Scientist: The binder covers a run of strands on a DUF2075 domain-containing protein from Staphylococcaceae, along with the helices and loops around them.

The target sequence is MRNSLKIENIQYSIENLNNSVRKWQTSADGKYLLRYPTVYIINDKKRENNFEVYVGETADIRNRTRQHLNVDTKLKPFWENFSTSSNSSMYVIGHEMFNKSLTLDIENRLMQYLLSVDNISRVHNSRTNQQNEYYTSEKLDEIFSDIWGTLNKKNKVLFPIESIIKDSAIFKASPFHKLTQEQINAKEEILNKIKESIILDEEGQLLIVEGEAGSGKTVLMSTLLYELKKYNLNLDKDLDIHLLVNHNEHVTIYNQIATKLGITNKKKNIINKPTSFINSHSPDEKVDVVIVDEAHLLLTQDKHR

The starting binder is RRRRIRIFFQNFPPNVRVVVILLFFFSEEFSDASLRPARDERGRDVSVYRVRSARDGSIVEIVVSFEGNFPLLRATRRR

In silico complex, binder last:
Amino acid sequence: MRNSLKIENIQYSIENLNNSVRKWQTSADGKYLLRYPTVYIINDKKRENNFEVYVGETADIRNRTRQHLNVDTKLKPFWENFSTSSNSSMYVIGHEMFNKSLTLDIENRLMQYLLSVDNISRVHNSRTNQQNEYYTSEKLDEIFSDIWGTLNKKNKVLFPIESIIKDSAIFKASPFHKLTQEQINAKEEILNKIKESIILDEEGQLLIVEGEAGSGKTVLMSTLLYELKKYNLNLDKDLDIHLLVNHNEHVTIYNQIATKLGITNKKKNIINKPTSFINSHSPDEKVDVVIVDEAHLLLTQDKHR
Amino acid sequence: RRRRIRIFFQNFPPNVRVVVILLFFFSEEFSDASLRPARDERGRDVSVYRVRSARDGSIVEIVVSFEGNFPLLRATRRR
Repeated sequence: MRNSLKIENIQYSIENLNNSVRKWQTSADGKYLLRYPTVYIINDKKRENNFEVYVGETADIRNRTRQHLNVDTKLKPFWENFSTSSNSSMYVIGHEMFNKSLTLDIENRLMQYLLSVDNISRVHNSRTNQQNEYYTSEKLDEIFSDIWGTLNKKNKVLFPIESIIKDSAIFKASPFHKLTQEQINAKEEILNKIKESIILDEEGQLLIVEGEAGSGKTVLMSTLLYELKKYNLNLDKDLDIHLLVNHNEHVTIYNQIATKLGITNKKKNIINKPTSFINSHSPDEKVDVVIVDEAHLLLTQDKHR
Repeated sequence: RRRRIRIFFQNFPPNVRVVVILLFFFSEEFSDASLRPARDERGRDVSVYRVRSARDGSIVEIVVSFEGNFPLLRATRRR
């Protein structure tokens, strides 16, 4: 079956959007961009081999683009940067099979892939689109592979081949990696306890999270960090959140993810080895959240006898 | 489906709102997991996470204590 995939790259402006819409209105497959839900990628080429991107989905690309250009530019600096750059463009992705559920799944997988691209330094998205409305489609993998292959043909630097993406350490540790049901349940329970403690102004809450080998601790950890930092953006105060990691390689990976997602703290390293945390913090200093990764390694250091 | 994740809760540390400790075991299976309050030899409040190894029946205990805002973990293994 020939899929009815349509991807258009337009210069990111109201004028170019309007011109493209006029063309799409008269094209046989333009309906997939105008009358169906779509997924889109806004990119800004900062310099050779350095891009910043935004990934979104919408029922109406015309209205959503106008909102970004006219309203969102007043709310966040990165929207202004996209709108004023002469190097910014928007990939609009439409498909015959797109509906609300499928566009959310495609958006999430684009986040995972783009986060893993070496040439992308920042990846932005709408934080409301990752909820529990995921539907398993037997065609999701086929449709996504077609999308990514088409994007690769349009820009090989921004959209490298899938094998490079899937082999990266960031891809394997991504907060956008699909979670098992056990991981979802654990994530929600941990986050709910943290949020409850903040709302009720409680202290002294210890959670032990036990997992079997291969249960995806790195993915759970990166997801928790991402969700906590997004939650923190909705608060009147800045939560003091720390991640303690025993291995330098993991510190590097978590910091790379955090930097690309814009969830770092310029004043404080939030991802540290335990010794770095001790050396940089007073014992009397109150901290909101401490997450300790790979604590099981301590079991092998304390020999029996 | 077989990769369970379990969460145990204890109310203890005074200088941190929430501490989350991830214990992901690589090489053996454990049973009889529990988390209980206790006191150490100095009389300090601690939390003791206890499991039994399915491989040889040994008891593994992880004692969680705090120095201010920093969690300290000590593990012992006993046959």

Colleague: Every structure and outcome here is computed, not measured. Residues we name up to 79 are the binder's, and those above 180 are the target's.

Scientist: Binder V19 makes backbone hydrogen bonds with target Q205 and L207 and rests on L206, while A33 grazes E210. Is the V19L/A33Y variant predicted to bind more strongly?

Colleague: No, it's predicted to be weaker, so the start remains our reference. L19 moves against V290 and loses the L207 bond, while Y33 stays peripheral. Poorer strand pairing may be the cost.

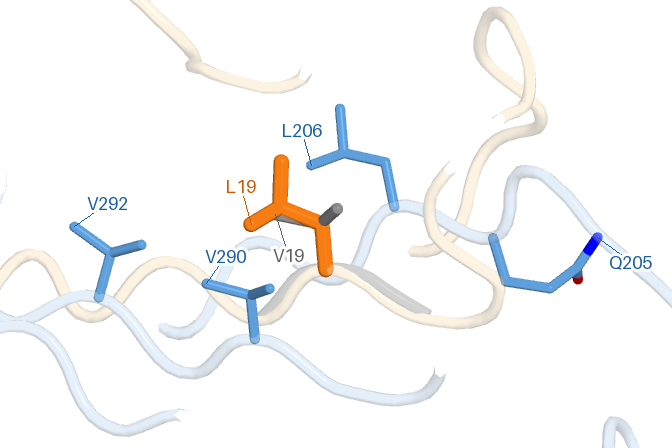
V19L beside target Q205, L206, V290 and V292, with the old side chain gray, the new orange and the target blue. Throughout, dashed lines are the polar contacts of just the one model drawn; only those that persist from model to model count as bonds in the text.

Scientist: L22 touches V209 and M221 and pairs with V292, whereas R77 has no lasting contact. Could L22A/R77Y give a tighter hold?

Colleague: No, the predicted hold stays similar, and neither replacement is kept. A22 loses V209, while Y77 gains a backbone bond with D302, which might compensate.

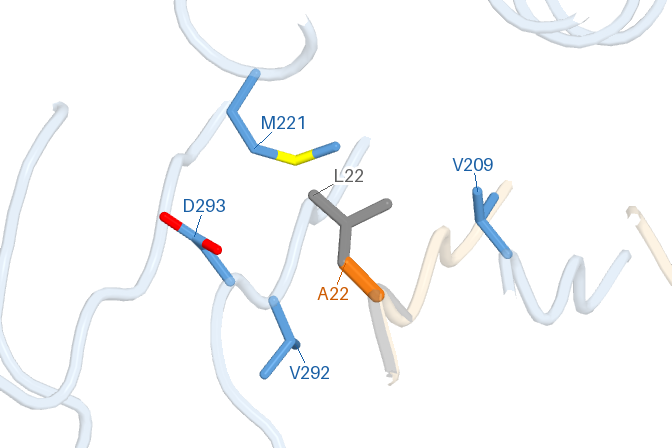
L22A with target V209, M221, V292 and D293.

Scientist: Y49 lies against I208 and E210 and hydrogen-bonds to the latter, while R74 has no regular partner. Does Y49I/R74K tend to improve or spoil binding?

Colleague: It's predicted to spoil it badly. I49 retains only I208, and K74 brushes D302. Losing the tyrosine's reach and hydroxyl probably matters, though the trial doesn't isolate it.

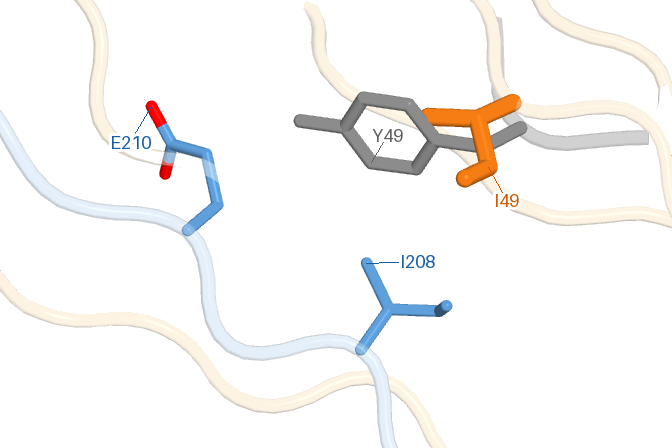
Y49I with target I208 and E210.

Scientist: V19 pairs with Q205 and L207, and L35 touches I208. Would a V19P/L35Y variant lose grip?

Colleague: Yes, its modelled grip loosens greatly. The binder shifts, with P19 against E203 and Y35 still on I208. Proline lacks a backbone NH, so it likely disrupts the pairing.

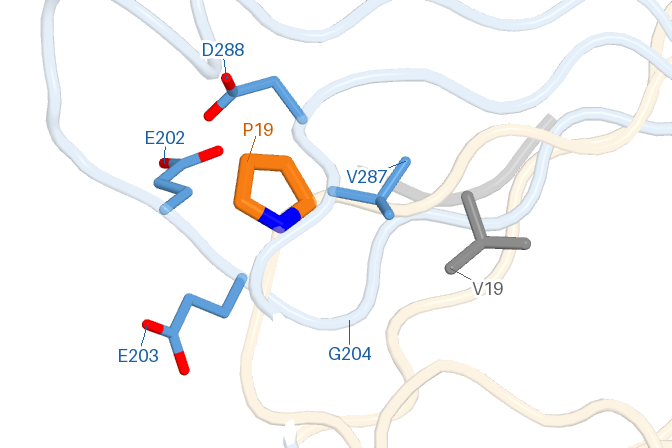
V19P near target E202, E203, G204, V287 and D288, with the old binder overlaid on the new pose.

Scientist: I5 touches E182, Q183, A186 and S215. Loop residue R17 forms salt bridges with D201 and D288, plus backbone bonds. Is I5Y/R17D a stronger binder?

Colleague: No, it's predicted to be far weaker. The binder moves, and although Y5 adds V209, G211 and L220, D17 loses the arginine's network and sits near E203. Repulsion between those acids plausibly contributes.

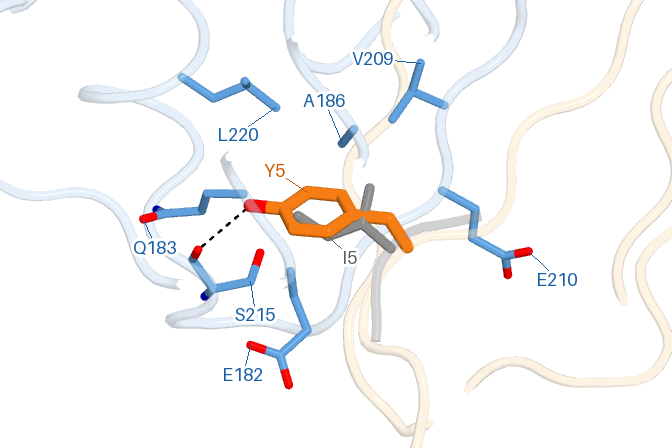
I5Y with target E182, Q183, A186, V209, E210, S215 and L220.

Scientist: R6 forms a salt bridge with E210, R17 holds D201 and D288, and L23 touches I208 while pairing with V209 and G211. Could R6E/R17E/L23P tighten the hold?

Colleague: No, the predicted hold is far looser. No reliable arrangement emerges, so the new contacts are unknown. Both charge reversals and the proline within a strand are suspects.

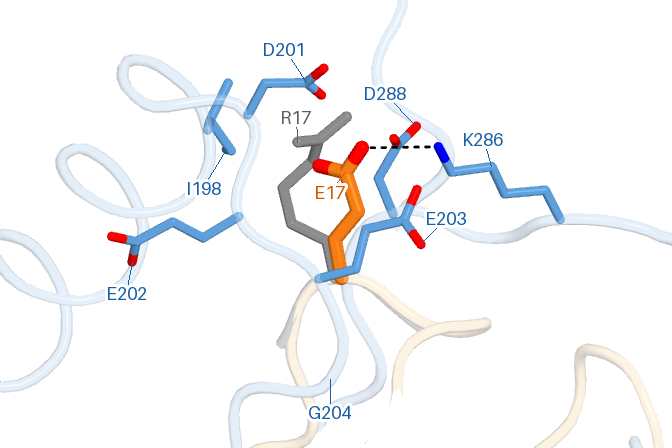
R17E with target residues including D201, E202, E203 and D288.

Scientist: V16 nestles against V287 and V290, next to R17's salt bridges, and L23 rests on I208. Does V16F/R17E/L23V improve or spoil binding?

Colleague: It's expected to spoil it. The pose changes: F16 meets G204, E17 loses the bridges, and V23 switches its pairing to V292, E294 and A295. An acid at 17 again seems unsuitable, though it never appears alone.

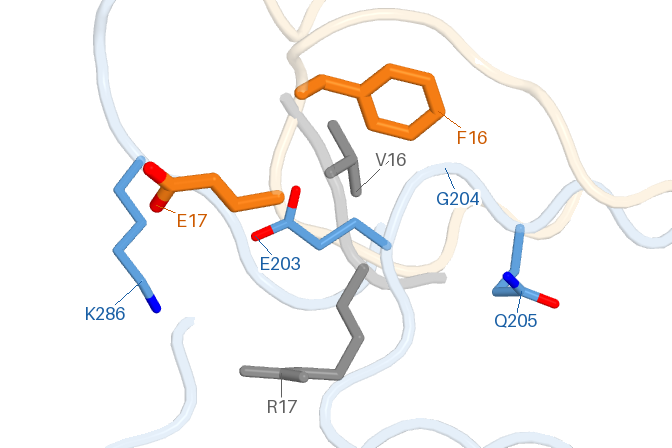
R17E and V16F near target E203, G204, Q205 and K286, with the old binder overlaid on the new pose.

Scientist: P13 skims G204, and F24 touches G211, S215 and K217. Would P13N/F24L lose grip?

Colleague: No, its predicted grip stays about the same, and the start is still the reference. N13 remains marginal, while L24 takes up L23's former contacts with I208, V209 and G211. The strand apparently slides and finds comparable pairing.

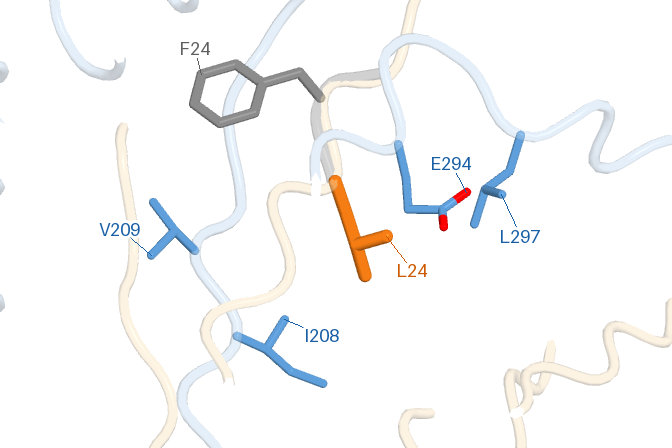
F24L near target I208, V209, E294 and L297, with the old binder overlaid on the new pose.

Scientist: R3 contacts the target loop from A213 to S215, and F8 pairs with I208. Is R3I/F8Q a stronger binder?

Colleague: Yes, it's predicted to be stronger and becomes the reference. I3 takes I5's former place against E182, Q183, A186 and S215, and Q8 pairs with L206. The first strand seems to slide two residues, perhaps fitting the helix better, but neither replacement earns sole credit.

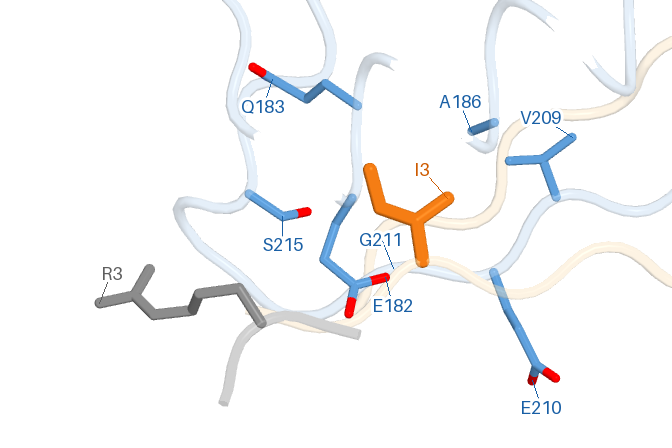
R3I near target residues including E182, Q183, A186 and S215, with the old binder overlaid on the new pose.

Scientist: V20 touches I190, L207 and I291. F25 pairs with G211 and A213 and meets L298, while F70 contacts L244, P274, F277 and I278. Could V20I/F25Y/F70A give a tighter hold?

Colleague: No, the computed hold stays similar, so the reference stands. I20 adds I194, Y25 instead hydrogen-bonds to the backbone of E294 and A295, and A70 keeps only F277 and I278. Gains and losses may cancel.

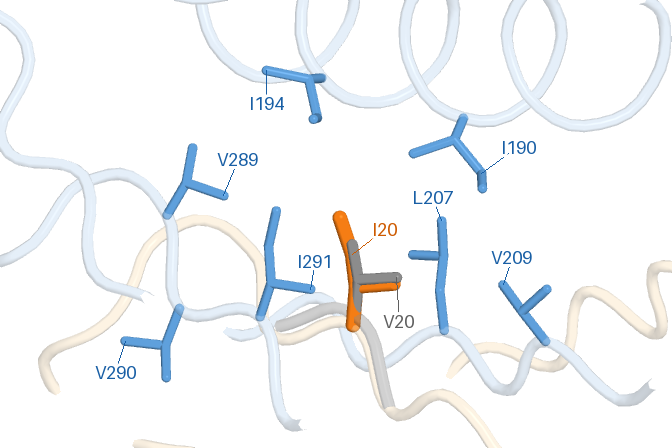
V20I with target residues including I190, I194, L207 and I291.

Scientist: R17 bridges to D201 and D288, V18 touches I194 and Q205, and L22 meets V209 and M221. Does R17G/V18S/L22A tend to improve or spoil binding?

Colleague: It spoils predicted binding severely. The binder repositions, G17 and S18 largely disengage, and A22 pairs with Q205 and L207. Since L22A is tolerated alongside R77Y, the losses at 17 and 18 are likelier causes.

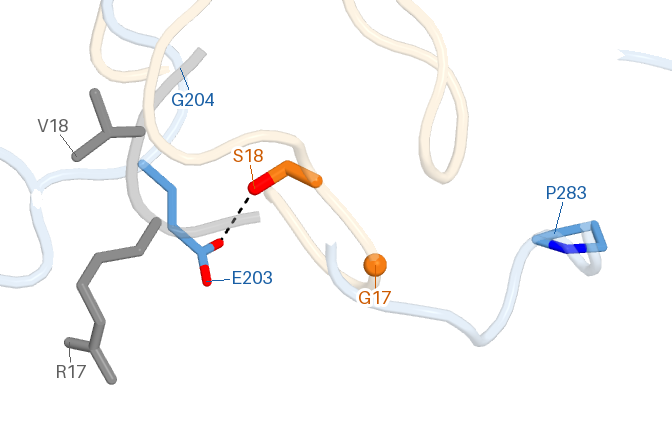
R17G and V18S near target E203, G204 and P283, with the old binder overlaid on the new pose.

Scientist: R1 touches S215, R2 pairs with E212, and L22 sits against V209 and M221. Would R1S/R2A/L22F lose grip?

Colleague: No, its predicted grip tightens, making it the reference. S1 and A2 hardly reach the target, while F22 keeps leucine's contacts and adds K217, L220, L224 and I291. The ring probably fills this mostly hydrophobic pocket better, though the other replacements may contribute.

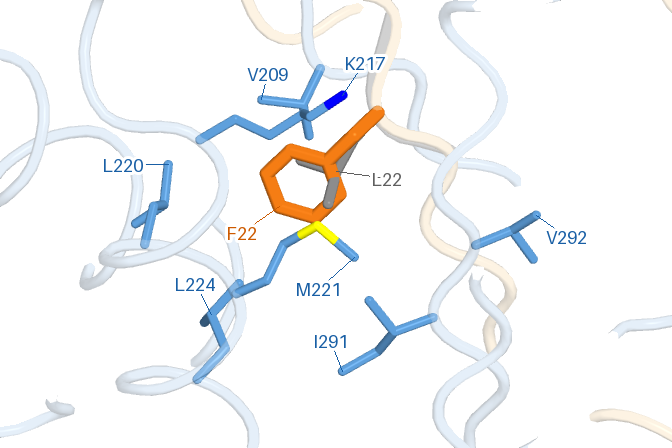
L22F with target V209, K217, L220, M221, L224, I291 and V292.

Scientist: V20 still touches I190, L207 and I291, F25 meets L298, and F26 rests on A213. Is V20I/F25Y/F26N a stronger binder?

Colleague: No, it's predicted to be weaker. I20 trades I190 for I194, Y25 leaves L298 to lean on G211, and N26 only grazes A213. Reduced hydrophobic packing may be responsible.

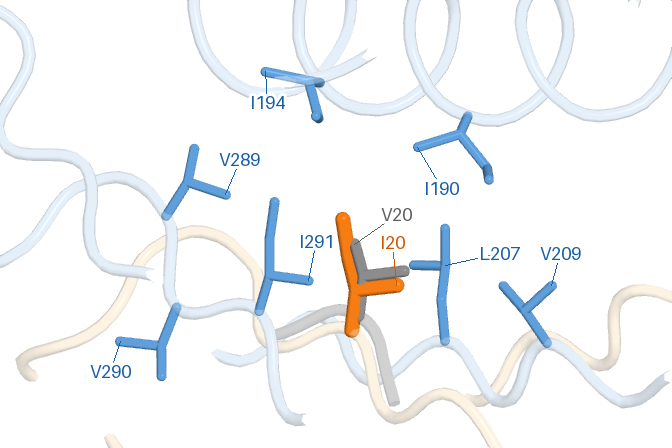
V20I with target I190, I194, L207, V209, V289, V290 and I291.

Scientist: F25 and F30 both touch L298, and F25 also pairs with G211 and A213. Could F25Y/F30Y tighten the hold?

Colleague: No, the predicted hold is looser. Y25 keeps only the G211 bond, and Y30 loses steady contact. Hydroxyls may suit the surface around L298 poorly, although F25Y is tolerated in the trial where it finds other hydrogen bonds.

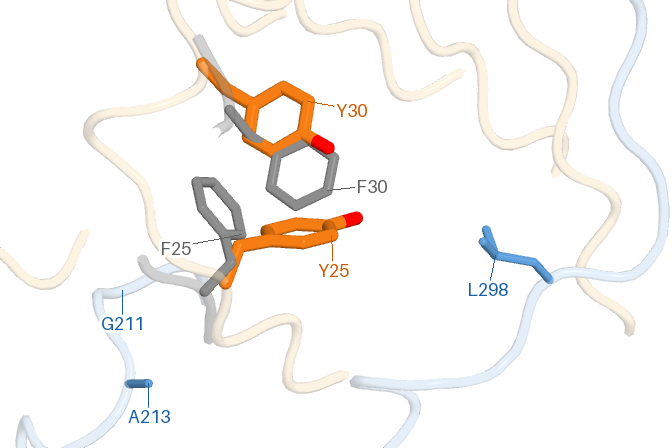
F25Y and F30Y with target G211, A213 and L298.

Scientist: Which design comes out best overall?

Colleague: The one carrying R1S/R2A/R3I/F8Q/L22F. It's predicted to bind far better than the start, with a confidently modelled interface.

Its sequence is SAIRIRIQFQNFPPNVRVVVIFLFFFSEEFSDASLRPARDERGRDVSVYRVRSARDGSIVEIVVSFEGNFPLLRATRRR

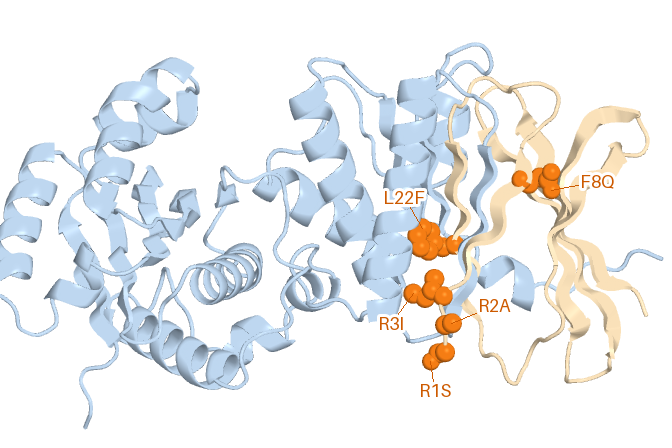
The final complex, with the target pale blue, the binder pale orange and side chains that differ from the start as orange spheres.

Scientist: What does this target want from a binder?

Colleague: The predictions favor a hydrophobic strand at binder positions 18 to 25, paired with target backbone on both sides, with a large nonpolar side chain such as phenylalanine at 22. They favor isoleucines at 3 and 5 against the helix around A186, arginine at 17 for D201 and D288, R6 and Y49 for E210, and phenylalanines at 25 and 30 beside L298. They disfavor proline in the paired strand, an acid or glycine at 17, and trimming Y49. Because the replacements always come in groups, each single-position preference remains an inference.